The target is TnpV protein from Bacillota, and the binder is a nanobody; residues are numbered sequentially along each chain.

Target sequence: MKEKIIENGIEYVRRGDYYYPNVEVPKKHRQLGAYGRLHKEFIKNHRKGFYSSLILQGKLDEYLYELNREAYRMLNELIDYFAENEGVTEELKKENQMEWVRIMNNIKARAEEIVLDEIVYTTR

Starting nanobody: QVQLQESGGGLVQPGGSLRLSCAASGFTFSDYAMRWYRQAPGEEREFVAFIWKDGDYTNYADSVKGRFTISRDNGKNTLYLQMNSLKPEDTAVYFCVATRRGSEFSWGQGTQVTVSS

The two are predicted to dock like this:
């Protein structure tokens, strides 16, 4: 078994037969999710003055981190909104798991389109 | 040429109802999220309601939740605001706004709503 592993940017250390998270995650190990990476590429290519300004101020990494967090927060809020409005429940999951998965995948795709349009592919 | 034109404002007693319309032309209406804003004299513009491109997501300012309903008809290129249980505090000029990618694209001229005894 490996002494250490890294998964989703979180370091795990071996302790006996199990891996445990290294509970100290310094600021330098904050990682961007897909939305933060997409936004970086968007401003680099289509908002060059803004991108250059963030680099010159030394604020690019913090800006992308906060935008990434906002994007995923909005995504989760939208998924909850659609699931509640469309009657997606734990009871449905128990009674018809395949239908639950189909509906949730549709919901996630629709929520993602909103997040991309309102947060990722804009500068505000 | 891009245009948004609000209508349906007027004078109404407290507790009354009005239905605002916003006619859109010069762009593909169904590609845009739509918003209503309002502005009373001497005050900043205030968000009222939001509706996504296909109408499946809406959001409201707390001050109007339960009383106002935003809707759209993409076949008629028209945005609506149904206003019920109107209060004097709702007196303002109401504007429709088309947005894409979170950026304001175009604004209408506004329609006056006055709620008074």
């Amino acid at each position: 078994m490996k002494e250490k592993i890294i998964e989703n940017g979180i370091e795990y250390v071996r302790r006996g037969d199990y891996y445990y998270p290294n509970v100290e995650v310094p600021k330098k190990h904050r990682q961007l999710g897909a939305y933060g990476r997409l936004h970086k590429e968007f401003i680099k290519n289509h908002r060059k003055g803004f991108y250059s300004s963030l680099i010159l101020q030394g604020k690019l990494d913090e800006y992308l981190y906060e935008l990434n967090r906002e994007a995923y927060r909005m995504l989760n809020e939208l998924i909850d909104y659609f699931a509640e409005n469309e009657g997606v429940t734990e009871e449905l999951k128990k009674e018809n798991q395949m239908e639950w998965v189909r509906i949730m995948n549709n919901i996630k795709a629709r929520a993602e389109e909103i997040v991309l349009d309102e947060i990722v592919y804009t500068t505000r | 040429q891009v245009q948004l034109q609000e209508s349906g404002g007027g004078l109404v007693q407290p507790g009354g109802s009005l239905r605002l319309s916003c006619a859109a032309s010069g762009f593909t209406f169904s590609d845009y999220a739509m918003r209503w804003y309002r502005q009373a004299p001497g005050e900043e513009r205030e968000f009222v309601a939001f509706i996504w491109k296909d109408g499946d997501y809406t959001n409201y300012a707390d001050s109007v939740k339960g009383r106002f309903t935003i809707s759209r008809d993409n076949g008629k290129n028209t945005l609506y605001l149904q206003m019920n249980s109107l209060k004097p505090e709702d007196t303002a000029v109401y504007f429709c706004v088309a947005t894409r990618r979170g950026s304001e694209f175009s604004w209408g001229q506004g329609t006056q709503v006055t709620v008074s005894s």

Every structure and every change in binding described here is computed, reflecting how a structure prediction model rates each variant's interface, and none of it has been measured.

The first variant carries three mutations in the nanobody, R35K, K53G and R100T, and its computed binding goes down sharply. The starting design therefore remains the incumbent. There, R35 in CDR1 forms a salt bridge with the target's E118, K53 in CDR2 forms another with the target's D117, and R100 in CDR3 only grazes D117. In the variant, the model cannot place any of the three new side chains against the target with confidence. K35 keeps a positive charge, whereas G53 and T100 have none, so a loss of charge facing an acidic surface may contribute. The three changes came together, and none can be singled out.

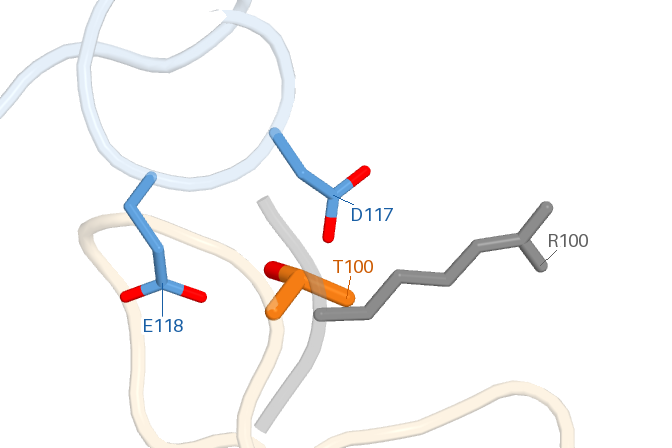
Close-up of R100T laid onto the earlier design's pose, with the old side chain in gray, the new one in orange and target residues D117 and E118 in blue. The close-ups each come from a single predicted structure, whose polar contacts are dashed; the text counts only contacts that most of the models share.

The next variant has a single mutation, R35V, which is predicted to weaken binding by a large margin, so the incumbent stands. R35 sits in CDR1, where its positive side chain pairs with the negative E118 of the target. Valine is uncharged and cannot form a salt bridge, which probably accounts for at least part of the fall. The model finds no dependable placement for V35, so its new surroundings cannot be read.

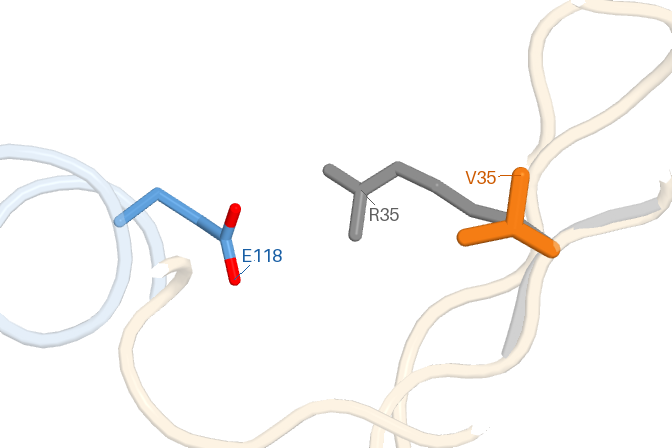
Close-up of R35V laid onto the earlier design's pose, with target residue E118.

With Y57R, a mutation in CDR2, computed binding drops steeply and the incumbent is kept. Y57 is a broad aromatic residue lying against L78, Y81, F82 and I114 of the target, a largely hydrophobic patch with two aromatic rings of its own. Arginine is long and charged, and a charge is likely to be a poor match for such a greasy surface. The variant's pose is too uncertain to show where R57 would go.

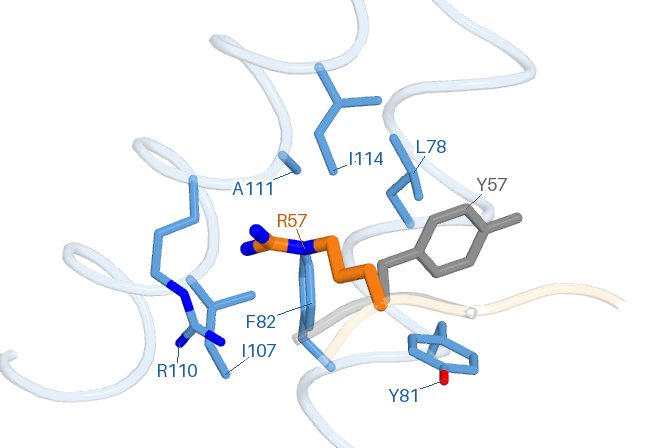
Close-up of Y57R laid onto the earlier design's pose, with target residues L78, Y81, F82, I107, R110, A111 and I114.

R101Y, in CDR3, is predicted to weaken binding greatly, and the incumbent does not change. R101 packs against the target's Y121, while its backbone makes a hydrogen bond to D117. Tyrosine could in principle also pack against an aromatic neighbor, but it lacks arginine's positive charge, which may be useful so close to the acidic D117. No trustworthy pose emerges for Y101, so it is unclear which of the old contacts would survive.

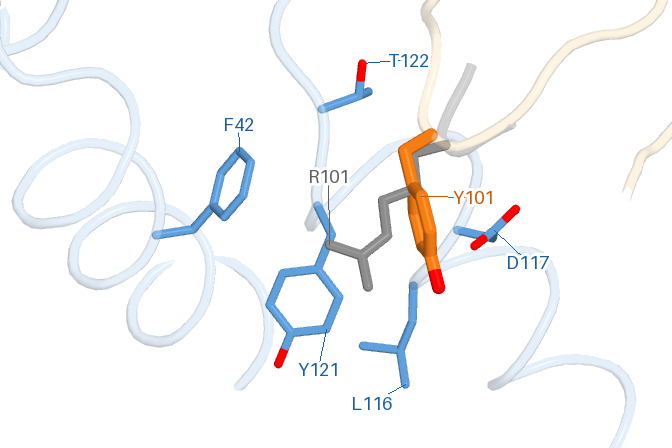
Close-up of R101Y laid onto the earlier design's pose, with target residues F42, L116, D117, Y121 and T122.

The mutation Y57L returns to the CDR2 tyrosine, and computed binding again goes down by a wide margin. The incumbent remains in place. Leucine is hydrophobic, so it might seem a natural partner for L78, Y81, F82 and I114 on the target, the residues Y57 covers. It has no aromatic ring, however, and is smaller than tyrosine, so it probably fills the patch less completely. The model is not confident of where L57 sits.

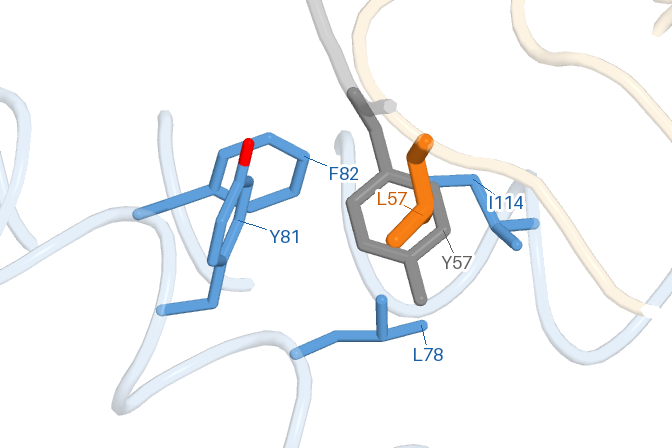
Close-up of Y57L, with target residues L78, Y81, F82 and I114.

T99S, a mutation in CDR3, is predicted to strengthen binding, and the variant becomes the incumbent. T99 has no steady contact with the target, and S99 gains only a fleeting touch on the target's E118. Serine keeps threonine's hydroxyl group but is slightly smaller. So light a contact is thin evidence for a cause, and the gain is best treated as largely unexplained.

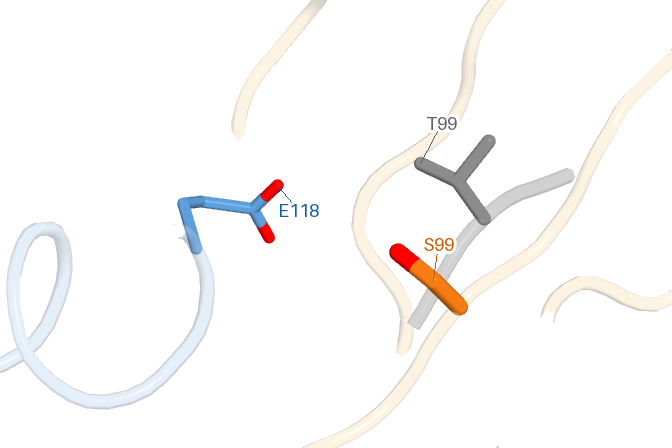
Close-up of T99S, with target residue E118.

Another variant combines F50E, Y57R and R101G, and its computed binding falls sharply, leaving the incumbent with T99S in place. In that incumbent, F50 in CDR2 packs against the target's E118, Y57 covers L78, Y81, F82 and I114, and R101 in CDR3 packs against D117 and Y121. The model gives no reliable position for any of the replacements. E50 would bring a negative charge toward the negative E118, a likely source of repulsion. Even so, Y57R was already predicted to be very harmful on its own, so this variant says little about the other two mutations.

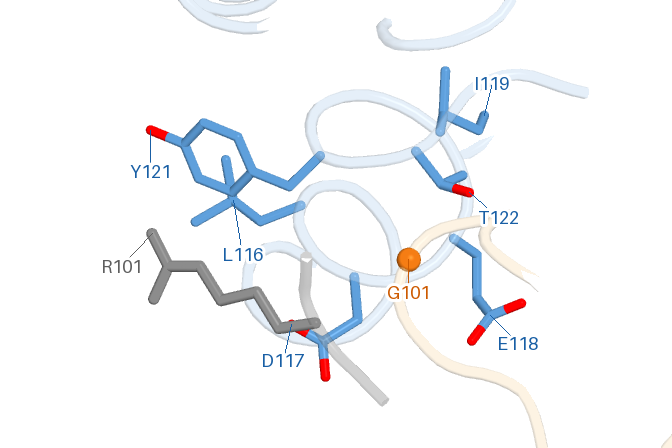
Close-up of R101G laid onto the earlier design's pose, with target residues L116, D117, E118, I119, Y121 and T122.

Y57I is a further mutation at the CDR2 tyrosine, and it too is predicted to weaken binding heavily; the incumbent holds. Like leucine, isoleucine is hydrophobic but not aromatic, and its pose is equally uncertain. Arginine, leucine and isoleucine differ in charge and shape, yet all three lack the ring that Y57 lays against L78, Y81, F82 and I114 of the target. That shared loss is a plausible common reason for the three results.

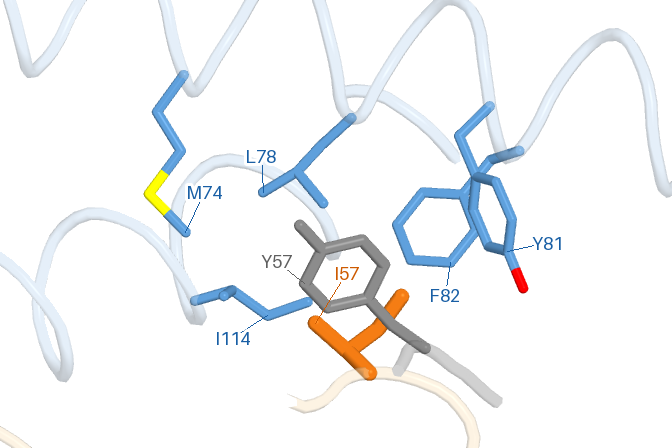
Close-up of Y57I, with target residues M74, L78, Y81, F82 and I114.

For D56W, also in CDR2, computed binding goes down by a large amount and the incumbent is retained. D56 does two jobs: it packs against the target's F82 and forms a salt bridge with R110. Tryptophan could offer F82 a large aromatic surface, but it has no negative charge with which to pair with R110. Losing that pairing is the likelier problem, though the bulk of the new side chain may matter as well. The model does not settle on a clear pose for W56.

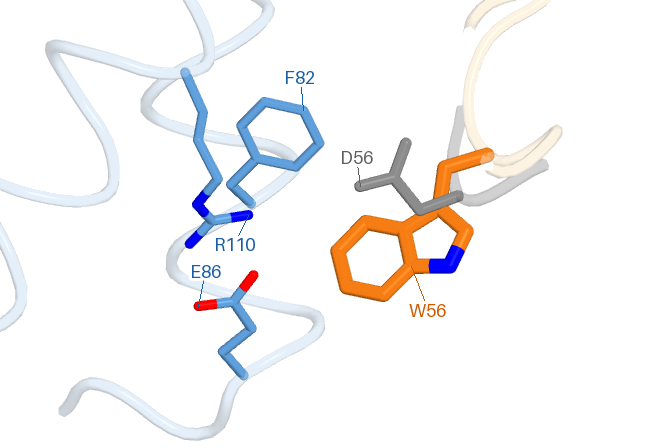
Close-up of D56W, with target residues F82, E86 and R110.

F50G, K53Q and S99N come together in the next variant, whose binding is predicted to weaken severely, so the incumbent is unchanged. In the incumbent, F50 packs against the target's E118, K53 forms salt bridges with E113 and D117, and S99 lightly touches E118. Glycine removes the whole phenylalanine side chain, and glutamine is polar but uncharged, so both packing and charge pairing are probably reduced. The replacements have no confident placement, and the trial cannot divide the blame among them.

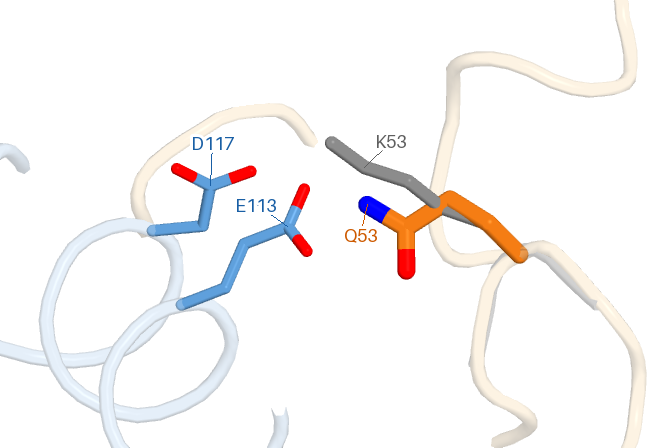
Close-up of K53Q laid onto the earlier design's pose, with target residues E113 and D117.

R35G alters the CDR1 arginine, and computed binding declines steeply; the incumbent stays. The salt bridge between R35 and the target's E118 needs a charged side chain, and glycine has no side chain beyond a hydrogen. This fits the earlier result with valine, which is larger than glycine but equally uncharged. Where the loop would rest with G35 is not predicted with any certainty.

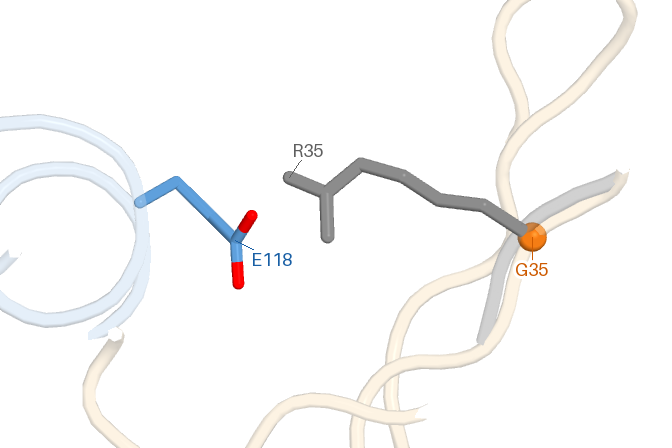
Close-up of R35G laid onto the earlier design's pose, with target residue E118.

Threonine replaces the CDR3 arginine in R101T, a mutation predicted to weaken binding strongly, and the incumbent carries on. R101 packs against D117 and Y121 of the target. Threonine is much shorter and has no charge, so it probably covers less of Y121 and offers D117 no opposite charge. The model leaves the position of T101 unresolved.

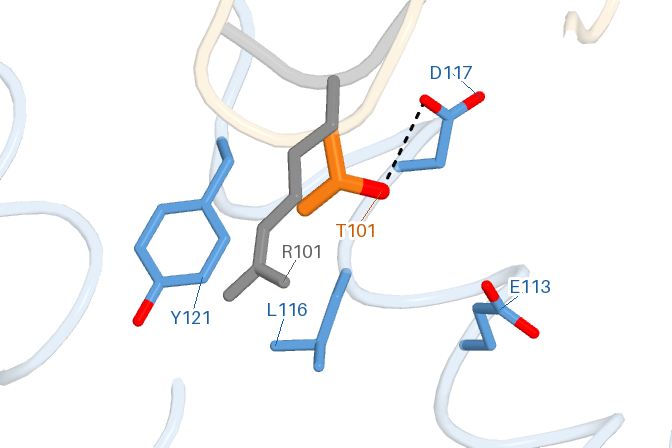
Close-up of R101T, with target residues E113, L116, D117 and Y121.

With D54G, in CDR2, computed binding goes up, and this variant takes over as the incumbent, carrying T99S and D54G. Neither D54 nor G54 has a steady contact with the target. The mutation removes a negative charge and a side chain, and glycine generally gives a loop more freedom, but nothing in the contacts shows that either effect is responsible. The gain has no clear explanation.

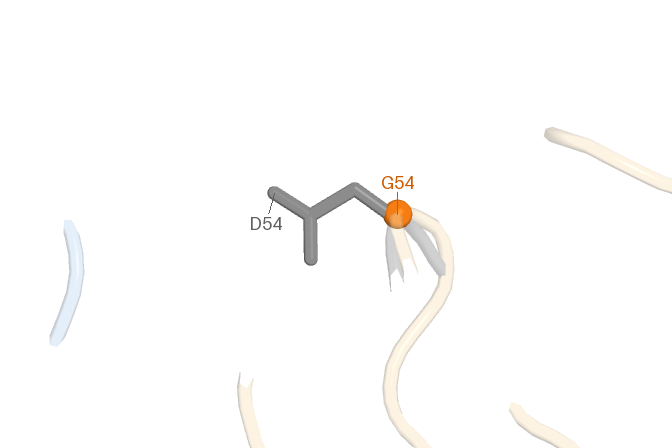
Close-up of D54G, with no target residue close enough to be drawn.

R35V is tried once more, now on the improved background, and it is again predicted to weaken binding by a large margin. The incumbent is kept. Here R35 still forms its salt bridge with the target's E118, although it also lies near the target's R124, which has the same charge. Valine would relieve that crowding of positive charges, but it would also give up the pairing with E118, and the pairing appears to matter more. V35 has no confident pose on this background either.

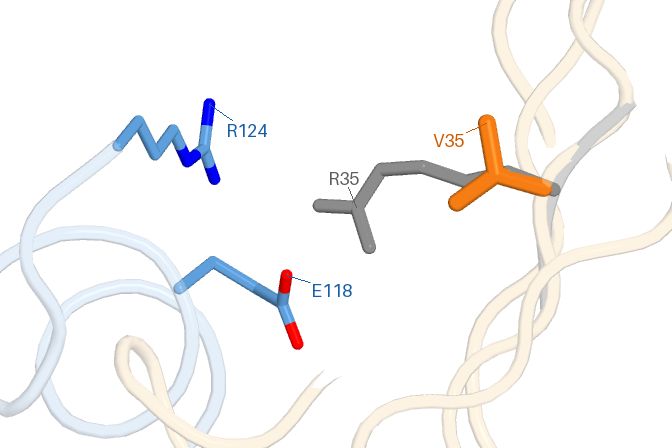
Close-up of R35V laid onto the earlier design's pose, with target residues E118 and R124.

R101Y is also repeated on the newer background, and computed binding again falls far below that of the incumbent, which remains. This time the contacts can be read. R101 packs against D117 and Y121 of the target and forms a salt bridge with D117; Y101 keeps the packing but not the salt bridge. Elsewhere, W52 no longer packs against E118, and the backbone of G102 loses its hydrogen bond to R47. Loss of the positive charge probably contributes, since packing alone does not preserve the predicted binding.

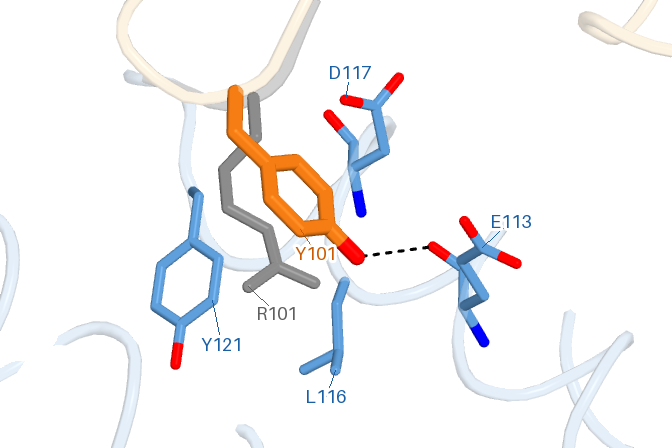
Close-up of R101Y, with target residues E113, L116, D117 and Y121.

R101E reverses the charge at the same CDR3 position and is predicted to weaken binding, though less drastically than tyrosine does there. The incumbent is not replaced. E101 still packs against the target's Y121, and its backbone hydrogen-bonds to D117, but its negative side chain now sits near the negative D117. T58 in CDR2 also gains a backbone hydrogen bond to the target's Y81. Replacing attraction with likely repulsion fits the decline, but charge alone does not explain why glutamate fares better than uncharged tyrosine.

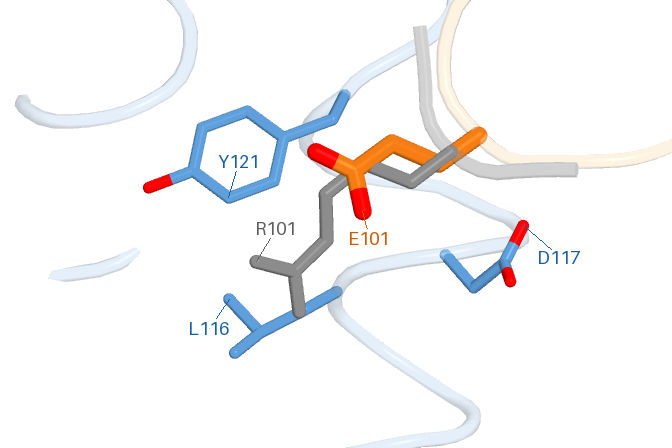
Close-up of R101E, with target residues L116, D117 and Y121.

Another variant joins D31S in CDR1 with S99G and G102Y in CDR3, and computed binding goes up, making it the incumbent. Residue 31 has no steady contact with the target before or after, and G99 loses the slight touch that S99 had on E118. Y102 keeps the backbone hydrogen bonds to R47 and Y121 and adds packing against F42 and Y121, a reasonable role for an aromatic side chain beside two others. In the same model, R101 gains a salt bridge with E113 and E104 gains one with R47, while W52 stops packing against E118 and K53 loses its salt bridge with E113. The new tyrosine contacts are suggestive, but the three mutations were not tested apart.

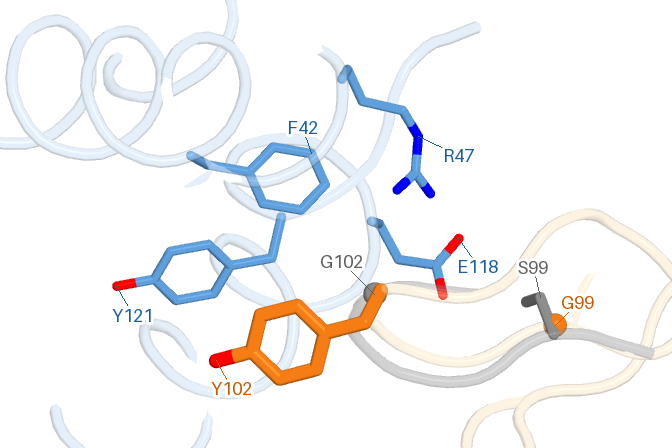
Close-up of G102Y and S99G, with target residues F42, R47, E118 and Y121.

This variant is the overall best. It differs from the starting design by D31S, D54G, T99G and G102Y, and its predicted binding is far stronger.

Final nanobody: QVQLQESGGGLVQPGGSLRLSCAASGFTFSSYAMRWYRQAPGEEREFVAFIWKGGDYTNYADSVKGRFTISRDNGKNTLYLQMNSLKPEDTAVYFCVAGRRYSEFSWGQGTQVTVSS

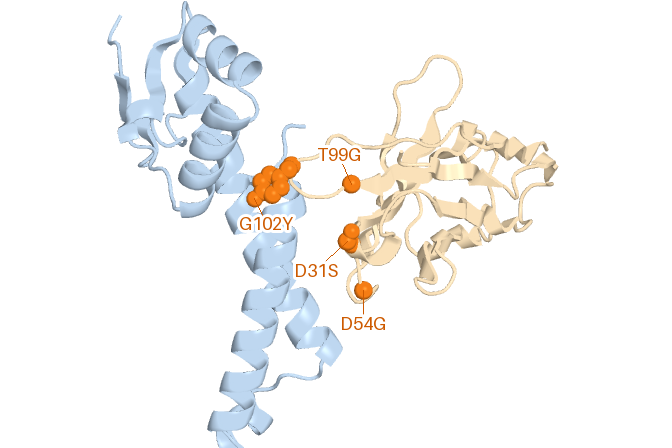
The whole final complex, with the target in pale blue, the binder in pale orange and the side chains that differ from the start shown as orange spheres.

What the predictions favor on this target is a binder that matches charge with opposite charge around an aromatic anchor. Position 57 carries the greasy patch of L78, Y81, F82 and I114, and it favors tyrosine: arginine, leucine and isoleucine each fail there alone. Position 35 favors arginine facing E118, since valine and glycine both cost heavily; lysine was tried only alongside other changes, so it remains an open question. Position 56 favors aspartate, which pairs with R110 and packs on F82, and tryptophan is a poor substitute.

Position 101 favors arginine, which in the final model reaches both E113 and D117 and also packs on Y121. Tyrosine, threonine and glutamate are all predicted to be worse. Keeping F50 against E118 and K53 near D117 looks sensible, but their replacements were tested only in groups. An aromatic residue at 102, near F42 and Y121, is promising with the same reservation. Positions 31, 54 and 99 seem to tolerate small residues, for reasons the contacts do not reveal.

The changes to avoid are those that strip positive charge from the side facing E113, D117 and E118, remove the negative partner of R110, or replace the ring at position 57 with an aliphatic or charged side chain.